# Fitting a helical minibinder to a SWIM-type domain

How do you grip a surface where positive charges sit beside exposed aromatic rings and loop backbone? Charged and polar groups need partners to repay the cost of shedding water, while rings favor nonpolar cover. That was the problem posed by this site on a SWIM-type domain-containing protein from Thermofilum. All structures and outcomes here were computed, so a change in binding is a prediction rather than a measurement.

Target: MRRRDPSRQEVRETLRQAEKLVKDSLETAKTDSLSEAIRQLYQVFPKEQWLERAVTRYLLATVEEQSRHTWLVKGVPELGDKKAYYLVTQVGDKYECSCYNAPFGWTRRKNICTHIAAVMLYKRRRYIDEYISDENNDY

Starting 75-residue binder: SNLSEEDRRILIEMMESFRRFMREAMEQGKGDEALADIVEEALGAIDEMGLDDDEEVRMMKEALRELLKALKENQ

This is the structural model for those sequences.
């Protein structure tokens, strides 16, 4: 997806964009799929700054699908990531992320991290693209 | 500033583990760069708990950021 690492300035600008997008999504009844996905994530994890981090990861195009149930999420040093990539997998209804293997990874209590949330945002966008494609092929 | 009892217990346990990691690294003769890595891991873990609306948590993060700055500037 993204060929090069974002610059520090790019990350800061994207974080500001994410802050505005999260605020707009939570304060209005916008019906676009991204705004709805952000609101759904907020219901799971009702913390704006946490959600802004997830949206930033999504906007930086850090998510790369490896298979139907496996994604790589590129690390962003400015968001506190020490690894170049994190592995996110789906097993049934549960998601797992390799960031839980970090020294204090056990502190994550809600079975969701911002890497997983970025994958969920990515999947929502892909679902819409697949829906449009199916309608075009509905003959 | 009302953390749930569960979140407060986890933060206390995490900070105890953090102090242990820092002590072990110093006993092994590791330098400021290795200590800074441990501080960054602690900050990242706190961020992912999403407790930034709590004043005590914000103060804890600021103290860790001050320590990180000192570790990166004192050679």
């Amino acid at each position: 997806m993204r060929r090069r690492d974002p610059s520090r300035q790019e990350v800061r600008e994207t974080l500001r964009q994410a802050e505005k997008l999260v605020k707009d999504s939570l304060e209005t009844a916008k019906t676009d799929s991204l705004s709805e996905a952000i609101r759904q994530l907020y219901q799971v994890f009702p913390k704006e700054q946490w959600l802004e981090r997830a949206v930033t990861r999504y906007l930086l195009a850090t998510v790369e699908e490896q298979s139907r149930h496996t994604w790589l999420v590129k690390g962003v040093p400015e968001l506190g990531d020490k690894k170049a990539y994190y592995l996110v997998t789906q097993v049934g209804d549960k998601y797992e992320c390799s960031c839980y293997n970090a020294p204090f990874g056990w502190t994550r209590r809600k079975n969701i991290c911002t890497h997983i949330a970025a994958v969920m945002l990515y999947k929502r966008r892909r679902y819409i693209d697949e829906y449009i494609s199916d309608e075009n092929n509905d003959y | 500033s009302n953390l749930s009892e569960e979140d407060r217990r986890i933060l206390i346990e995490m900070m105890e583990s953090f102090r242990r990691f820092m002590r072990e690294a110093m006993e092994q003769g590791k330098g400021d760069e290795a200590l800074a890595d441990i501080v960054e891991e602690a900050l990242g873990a706190i961020d992912e708990m999403g407790l930034d609306d709590d004043e005590e948590v914000r103060m804890m993060k600021e103290a860790l950021r001050e320590l990180l700055k000192a570790l990166k500037e004192n050679q």

Substitutions always refer to the binder, and the baseline means the best design up to that point.

## 1. F21Y and M49N

The F21Y/M49N variant was predicted to perform better than the starting design, and became the baseline. In helix 2, M49 had simply rested against target T107, whereas N49 hydrogen-bonded to the backbone of target T107 and R109. A small amide plausibly suited that exposed loop. In helix 1, Y21 kept target F104 and exchanged P103 for W106. Either substitution could have supplied the gain.

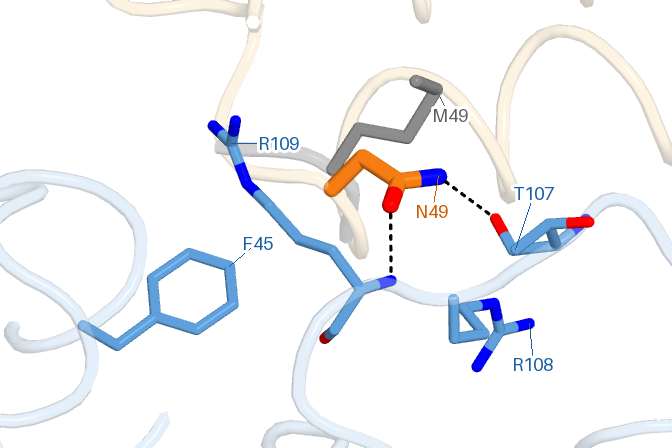
M49N near target T107, R108 and R109, with the old side chain gray, the new one orange and target residues blue. Each close-up shows one of several predicted models, with close polar atoms joined by dashes; the discussion ignores those that don't recur across predictions.

## 2. A42L and G44N

With A42L and G44N, both in helix 2, the binder was expected to bind better, and both were kept. L42 offered more nonpolar surface to target W106, which alanine had already touched. N44 grazed target G80 and R108, where glycine had made no lasting contact. Replacing glycine may also have steadied the helix.

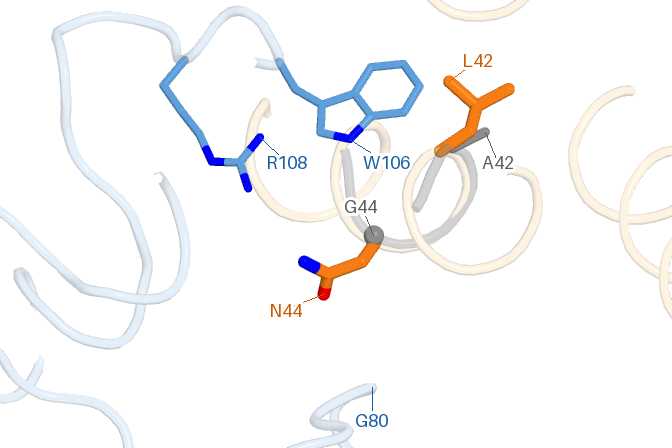
A42L and G44N with target G80, W106 and R108.

## 3. I38N and E48L

Engineered into the baseline, I38N and E48L greatly loosened predicted binding, leaving no reliable pose. In helix 2, I38 had covered target F104, while binder E48 had hydrogen-bonded to both side chain and backbone of target T114. The pair put a polar group at a greasy contact and a greasy group at a polar one, and either could have been costly.

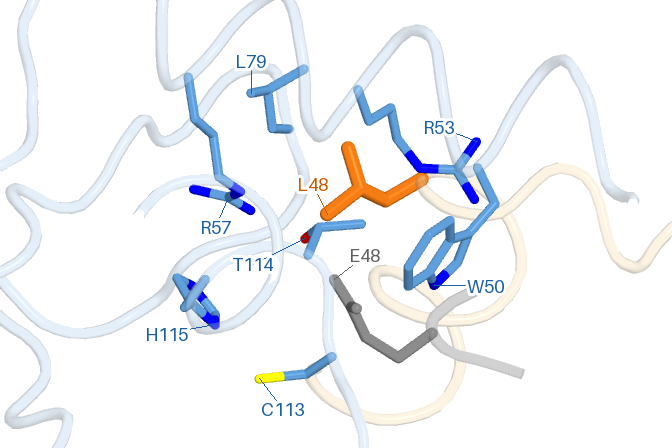
E48L overlaid on the baseline's pose, near target R53, R57 and T114.

## 4. Y21H, L42A and N49M

This variant, carrying Y21H, L42A and N49M, was computed to perform worse than the baseline. M49 could not reproduce asparagine's bonds to the target loop backbone. H21 kept target F104 but lost W106 and a hydrogen bond to G105, and A42 also left W106 for F104. Reduced polar pairing and reduced aromatic cover were both plausible causes.

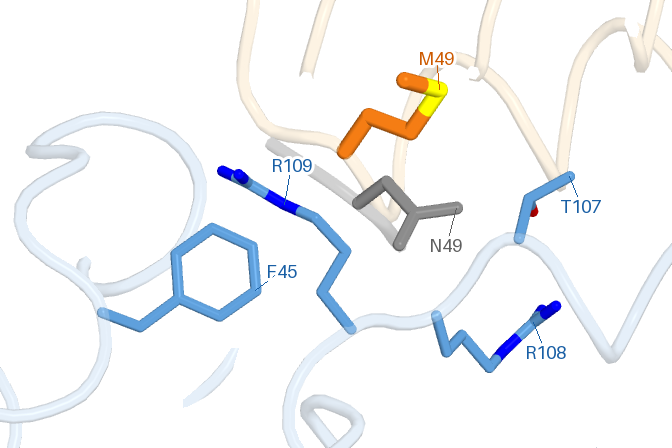
N49M beside target F45, T107, R108 and R109.

## 5. M14L, E24Q and E41D

M14L, E24Q and E41D together improved predicted binding, and all three were carried forward. In helix 2, the shorter D41 formed a salt bridge with target K82 and lay against P103 and F104. In helix 1, L14 met target F104 and T107 instead of W106, and binder S17 and F18 likewise switched to F104. Position 24 made no persistent contact either way. The new bridge and the gathering around one ring may both have helped.

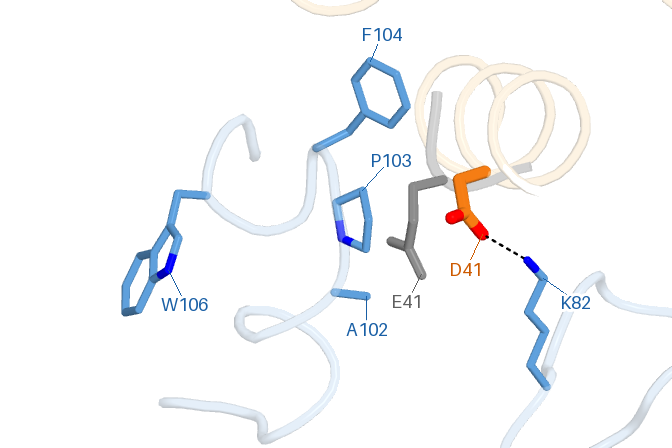
E41D with target K82, P103, F104 and W106.

## 6. E48Q and L51D

Adding E48Q and L51D sharply weakened modelled binding, and no dependable pose emerged. Binder E48 had paired with target R57 as well as T114. Glutamine preserved the shape but removed the charge, hinting that the carboxylate mattered. However, L51D also made a loop residue acidic where leucine had only brushed target R109, so the blame stayed shared.

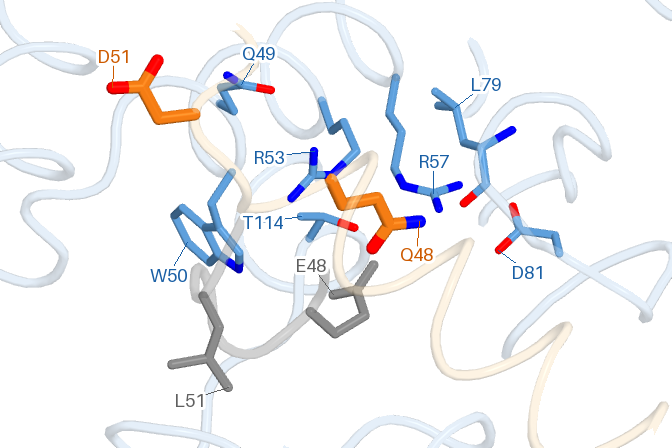
E48Q and L51D overlaid on the baseline's pose, near target Q49, R53, R57 and T114.

## 7. D7Y, E13D and R58E

The D7Y/E13D/R58E variant fared far worse than the baseline in the prediction. In helix 1, D7 had formed salt bridges with target K47 and R109. Tyrosine touched both and hydrogen-bonded to R109, but offered no charge. D13 lost glutamate's hydrogen bond to target T107 and met W106 instead, perhaps for lack of reach. Position 58, in helix 3, stayed off the interface.

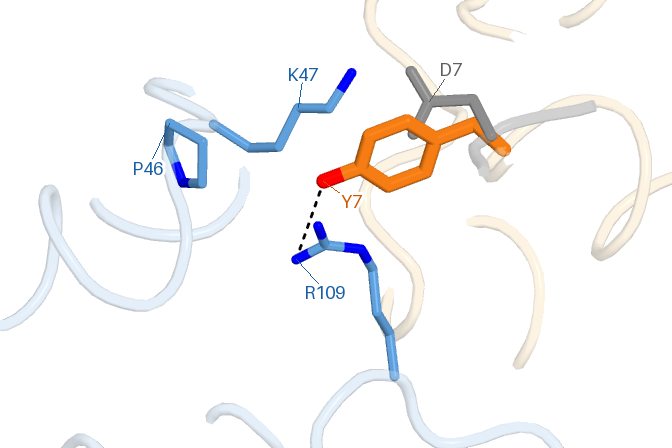
D7Y with target P46, K47 and R109.

## 8. D41E and N49M

With D41E and N49M, the binder was expected to bind far worse. E41 still touched target K82, P103 and F104, but without the salt bridge, suggesting that the longer acid placed its charge less well. M49 gave up the target loop's backbone bonds for glancing contact with F45 and K47.

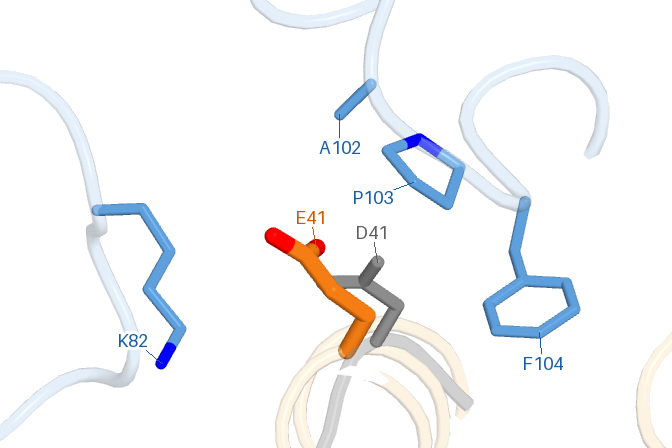
D41E near target K82, P103 and F104.

## 9. R9E, L14M and Y21E

Introducing R9E, L14M and Y21E into helix 1 loosened predicted binding. M14 lost leucine's contacts with target F104 and T107. E21 retained F104 but lost P103, and put a charge beside a nonpolar ring. Position 9 had no lasting partner before or after, so poorer hydrophobic cover seemed the likelier explanation.

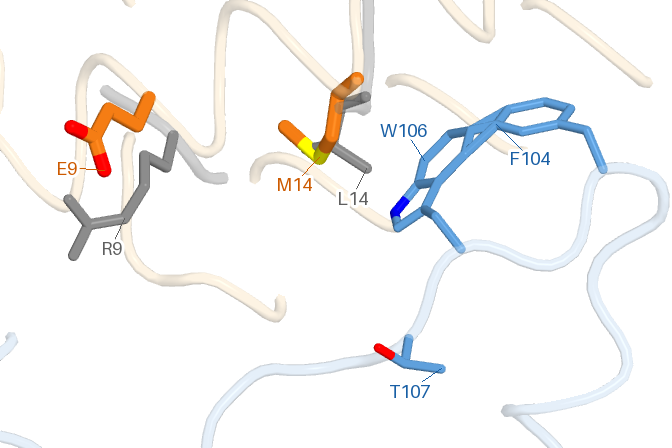
L14M and R9E with target F104, W106 and T107.

## 10. I10W, N44K and N49Y

The variant with I10W, N44K and N49Y was computed to perform far worse than the baseline. K44 gained a salt bridge to target D81 but sat near the like-charged R108. Y49 leaned on target R109 without asparagine's hydrogen bonds. W10 shifted from target R109 to T107, while binder E13 lost its hold there. The new contacts apparently did not repay those losses.

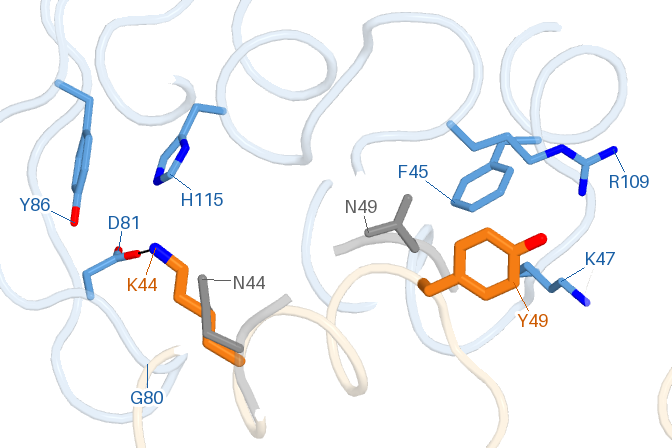
N44K and N49Y near target F45, G80, D81 and R109.

## 11. E6D and E48R

Making E6D and E48R led to much worse predicted binding, with no trustworthy placement of the binder. Arginine reversed the charge that had faced target R57, beside R108, so repulsion was a reasonable suspect. E6D also shortened a helix 1 acid that had bridged to target R109.

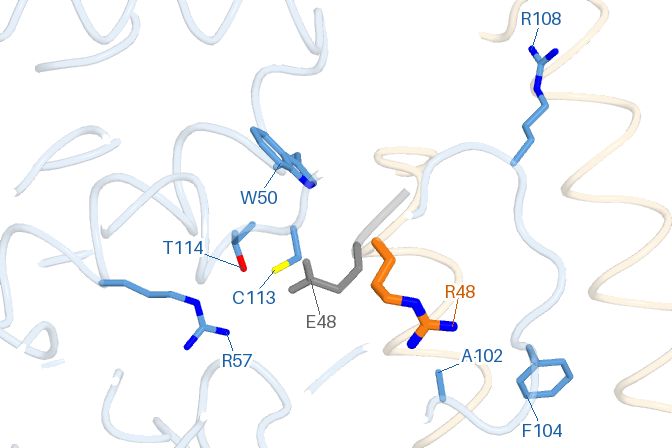
E48R near target W50, R57, R108 and T114.

## 12. E6F and N44L

Built into the baseline, E6F and N44L weakened modelled binding. F6 lost the salt bridge to target R109 and found no replacement. L44 only skimmed target L79, G80 and D81, where asparagine had nestled against G80. Extra hydrophobicity seemed to buy little at these polar edges.

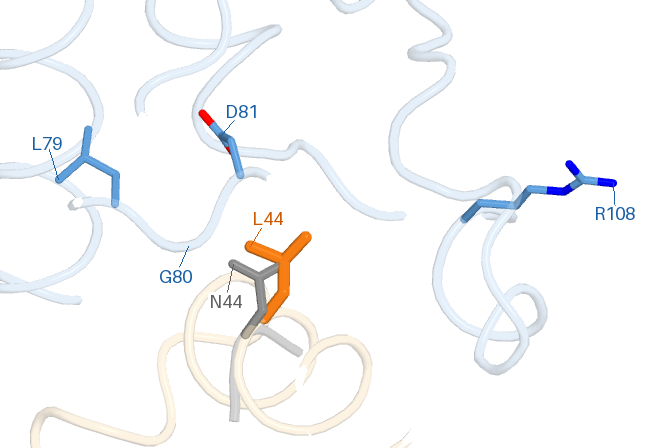
N44L with target L79, G80, D81 and R108.

## 13. D37E and G50Q

The D37E/G50Q variant was predicted to bind far worse than the baseline. In helix 2, position 37 lost its backbone hydrogen bond to target K82. Q50, in the following loop, gained hydrogen bonds to target K47, Q49 and W50, yet the neighboring N49 lost one to target R109. Glycine may have allowed a turn that glutamine strained, though the contacts alone did not explain so large a drop.

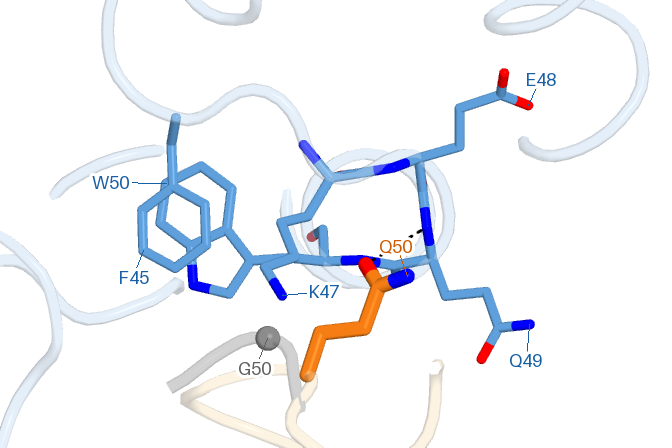
G50Q beside target F45, K47, Q49 and W50.

## 14. I10V and D53K

With I10V and D53K, expected binding fell steeply. The smaller V10 no longer reached target R109. In the binder's loop, D53 had lain against target K47 and hydrogen-bonded to the backbone of target E48 and Q49. Lysine traded this for a salt bridge to target E48, probably a poor exchange, since exposed ion pairs compete with water.

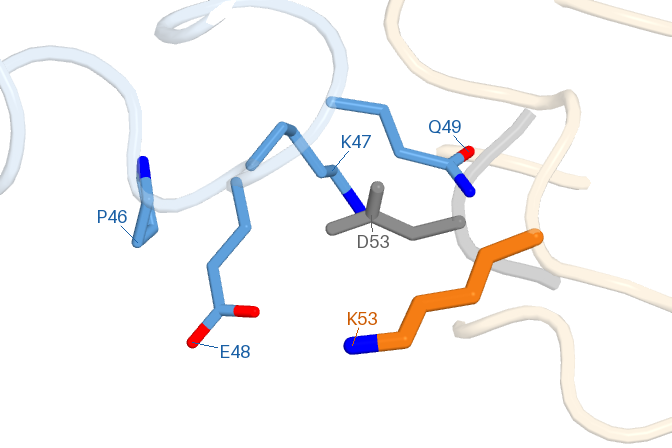
D53K with target K47, E48 and Q49.

## 15. N44G and N49M

Together, N44G and N49M greatly loosened predicted binding. G44 lost target G80, and M49 merely grazed target F45 instead of bonding to the T107 and R109 backbone. Every loss of N49 had accompanied a decline, which supported its importance, although it was never changed alone.

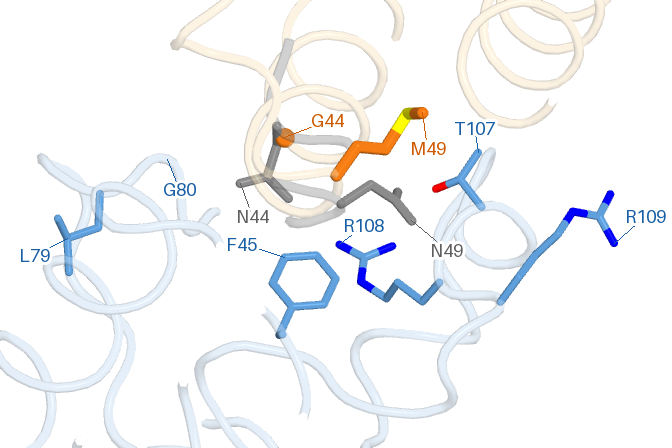
N49M and N44G near target F45, G80, T107 and R109.

## 16. Y21F, N44H and R58Q

The Y21F/N44H/R58Q variant was computed to perform worse than the baseline. H44 met target C99 rather than G80, and F21 exchanged target P103 for W106. Binder L14 and S17 lost target F104 as contacts drifted toward W106, while position 58 remained uninvolved. W106 contacts had also featured in earlier gains, so that drift was an uncertain explanation.

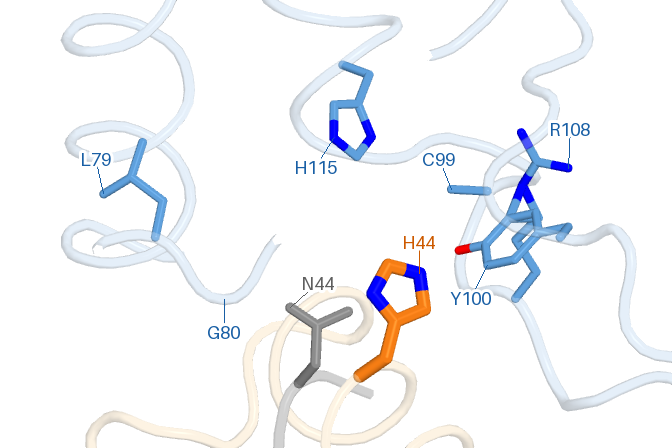
N44H with target G80, C99, Y100 and R108.

## 17. D7L, E13D and E40D

Making D7L, E13D and E40D left predicted binding far worse. L7 forfeited the salt bridges to target K47 and R109, and D40 in helix 2 lost the one to K82. D13 found target R109 but abandoned T107, and binder E6 lost its own bridge to R109. Both the charge and the reach of these acids appeared to matter.

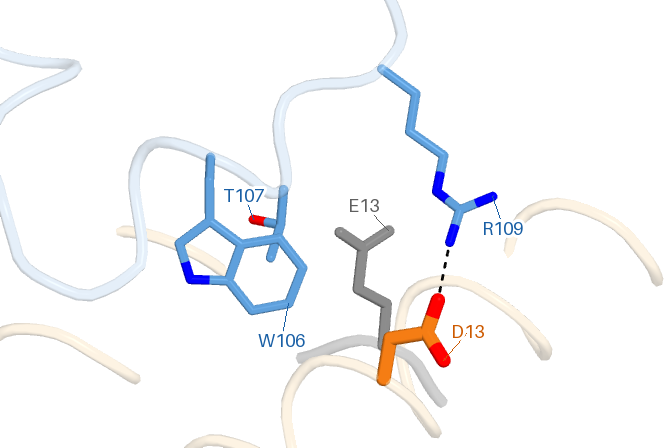
E13D with target W106, T107 and R109.

## 18. F18M, Y21Q and D52I

Engineered into the baseline, F18M, Y21Q and D52I sharply reduced modelled binding. Both helix 1 positions left target F104, with Q21 settling against W106 and M18 scarcely reaching it. Binder I38 lost F104 too. In the loop, I52 replaced a salt bridge to target R53 with simple contact to Q49. Uncovering the ring and removing the acid could each have hurt.

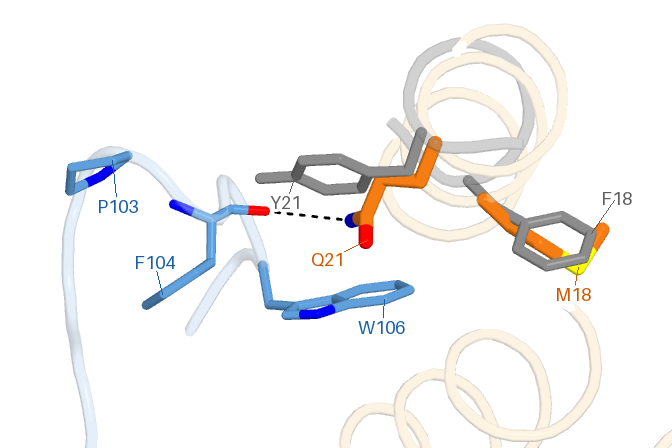
Y21Q and F18M with target P103, F104 and W106.

## 19. E13D, L51R and D53K

The E13D/L51R/D53K variant was predicted to perform far worse than the baseline, and had no credible pose. It shortened the acid that had bonded to target T107 and put two positive charges into a loop near target K47 and R109. Repulsion was plausible, but could not be separated from the effect of E13D.

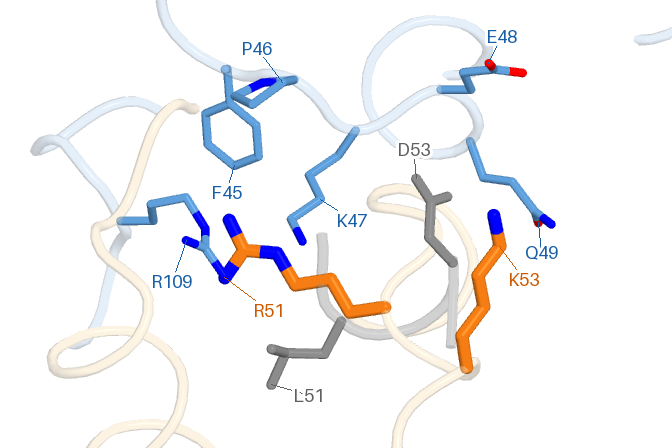
D53K and L51R overlaid on the baseline's pose, near target K47, E48, Q49 and R109.

## The resulting design

The best design was variant 5, carrying M14L, F21Y, E24Q, E41D, A42L, G44N and M49N. It was predicted to bind far better than the starting design, with a confidently modelled interface.

Final sequence: SNLSEEDRRILIELMESFRRYMRQAMEQGKGDEALADIVEDLLNAIDENGLDDDEEVRMMKEALRELLKALKENQ

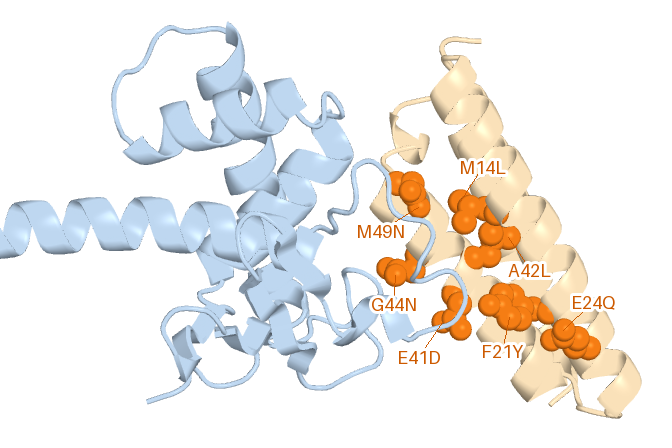
The final complex, with the target pale blue, the binder pale orange and side chains that differ from the start as orange spheres.

## What this target wants

The predictions favored a largely nonpolar cradle for target F104, built from binder L14, F18, Y21, I38, L42 and A45. Around it they favored acids facing the target's positive charges: E6 and D7 at R109, D7 also at K47, E40 and D41 at K82, and D52 at R53. Binder E48, linking target R57 and T114, looked especially sensitive, since every variant replacing it lost a reliable pose.

They also favored polar groups of the right length: binder N49 for the target's T107 and R109 backbone, E13 for T107, N44 beside G80, and D53 for the backbone of target E48 and Q49.

The changes to avoid, on these predictions, were new positive charges at binder positions 44, 48, 51 and 53, hydrophobic replacements for the acids or N49, loss of G50, and casual swaps between aspartate and glutamate. Because substitutions always came in groups, these patterns were better supported than any single residue's contribution.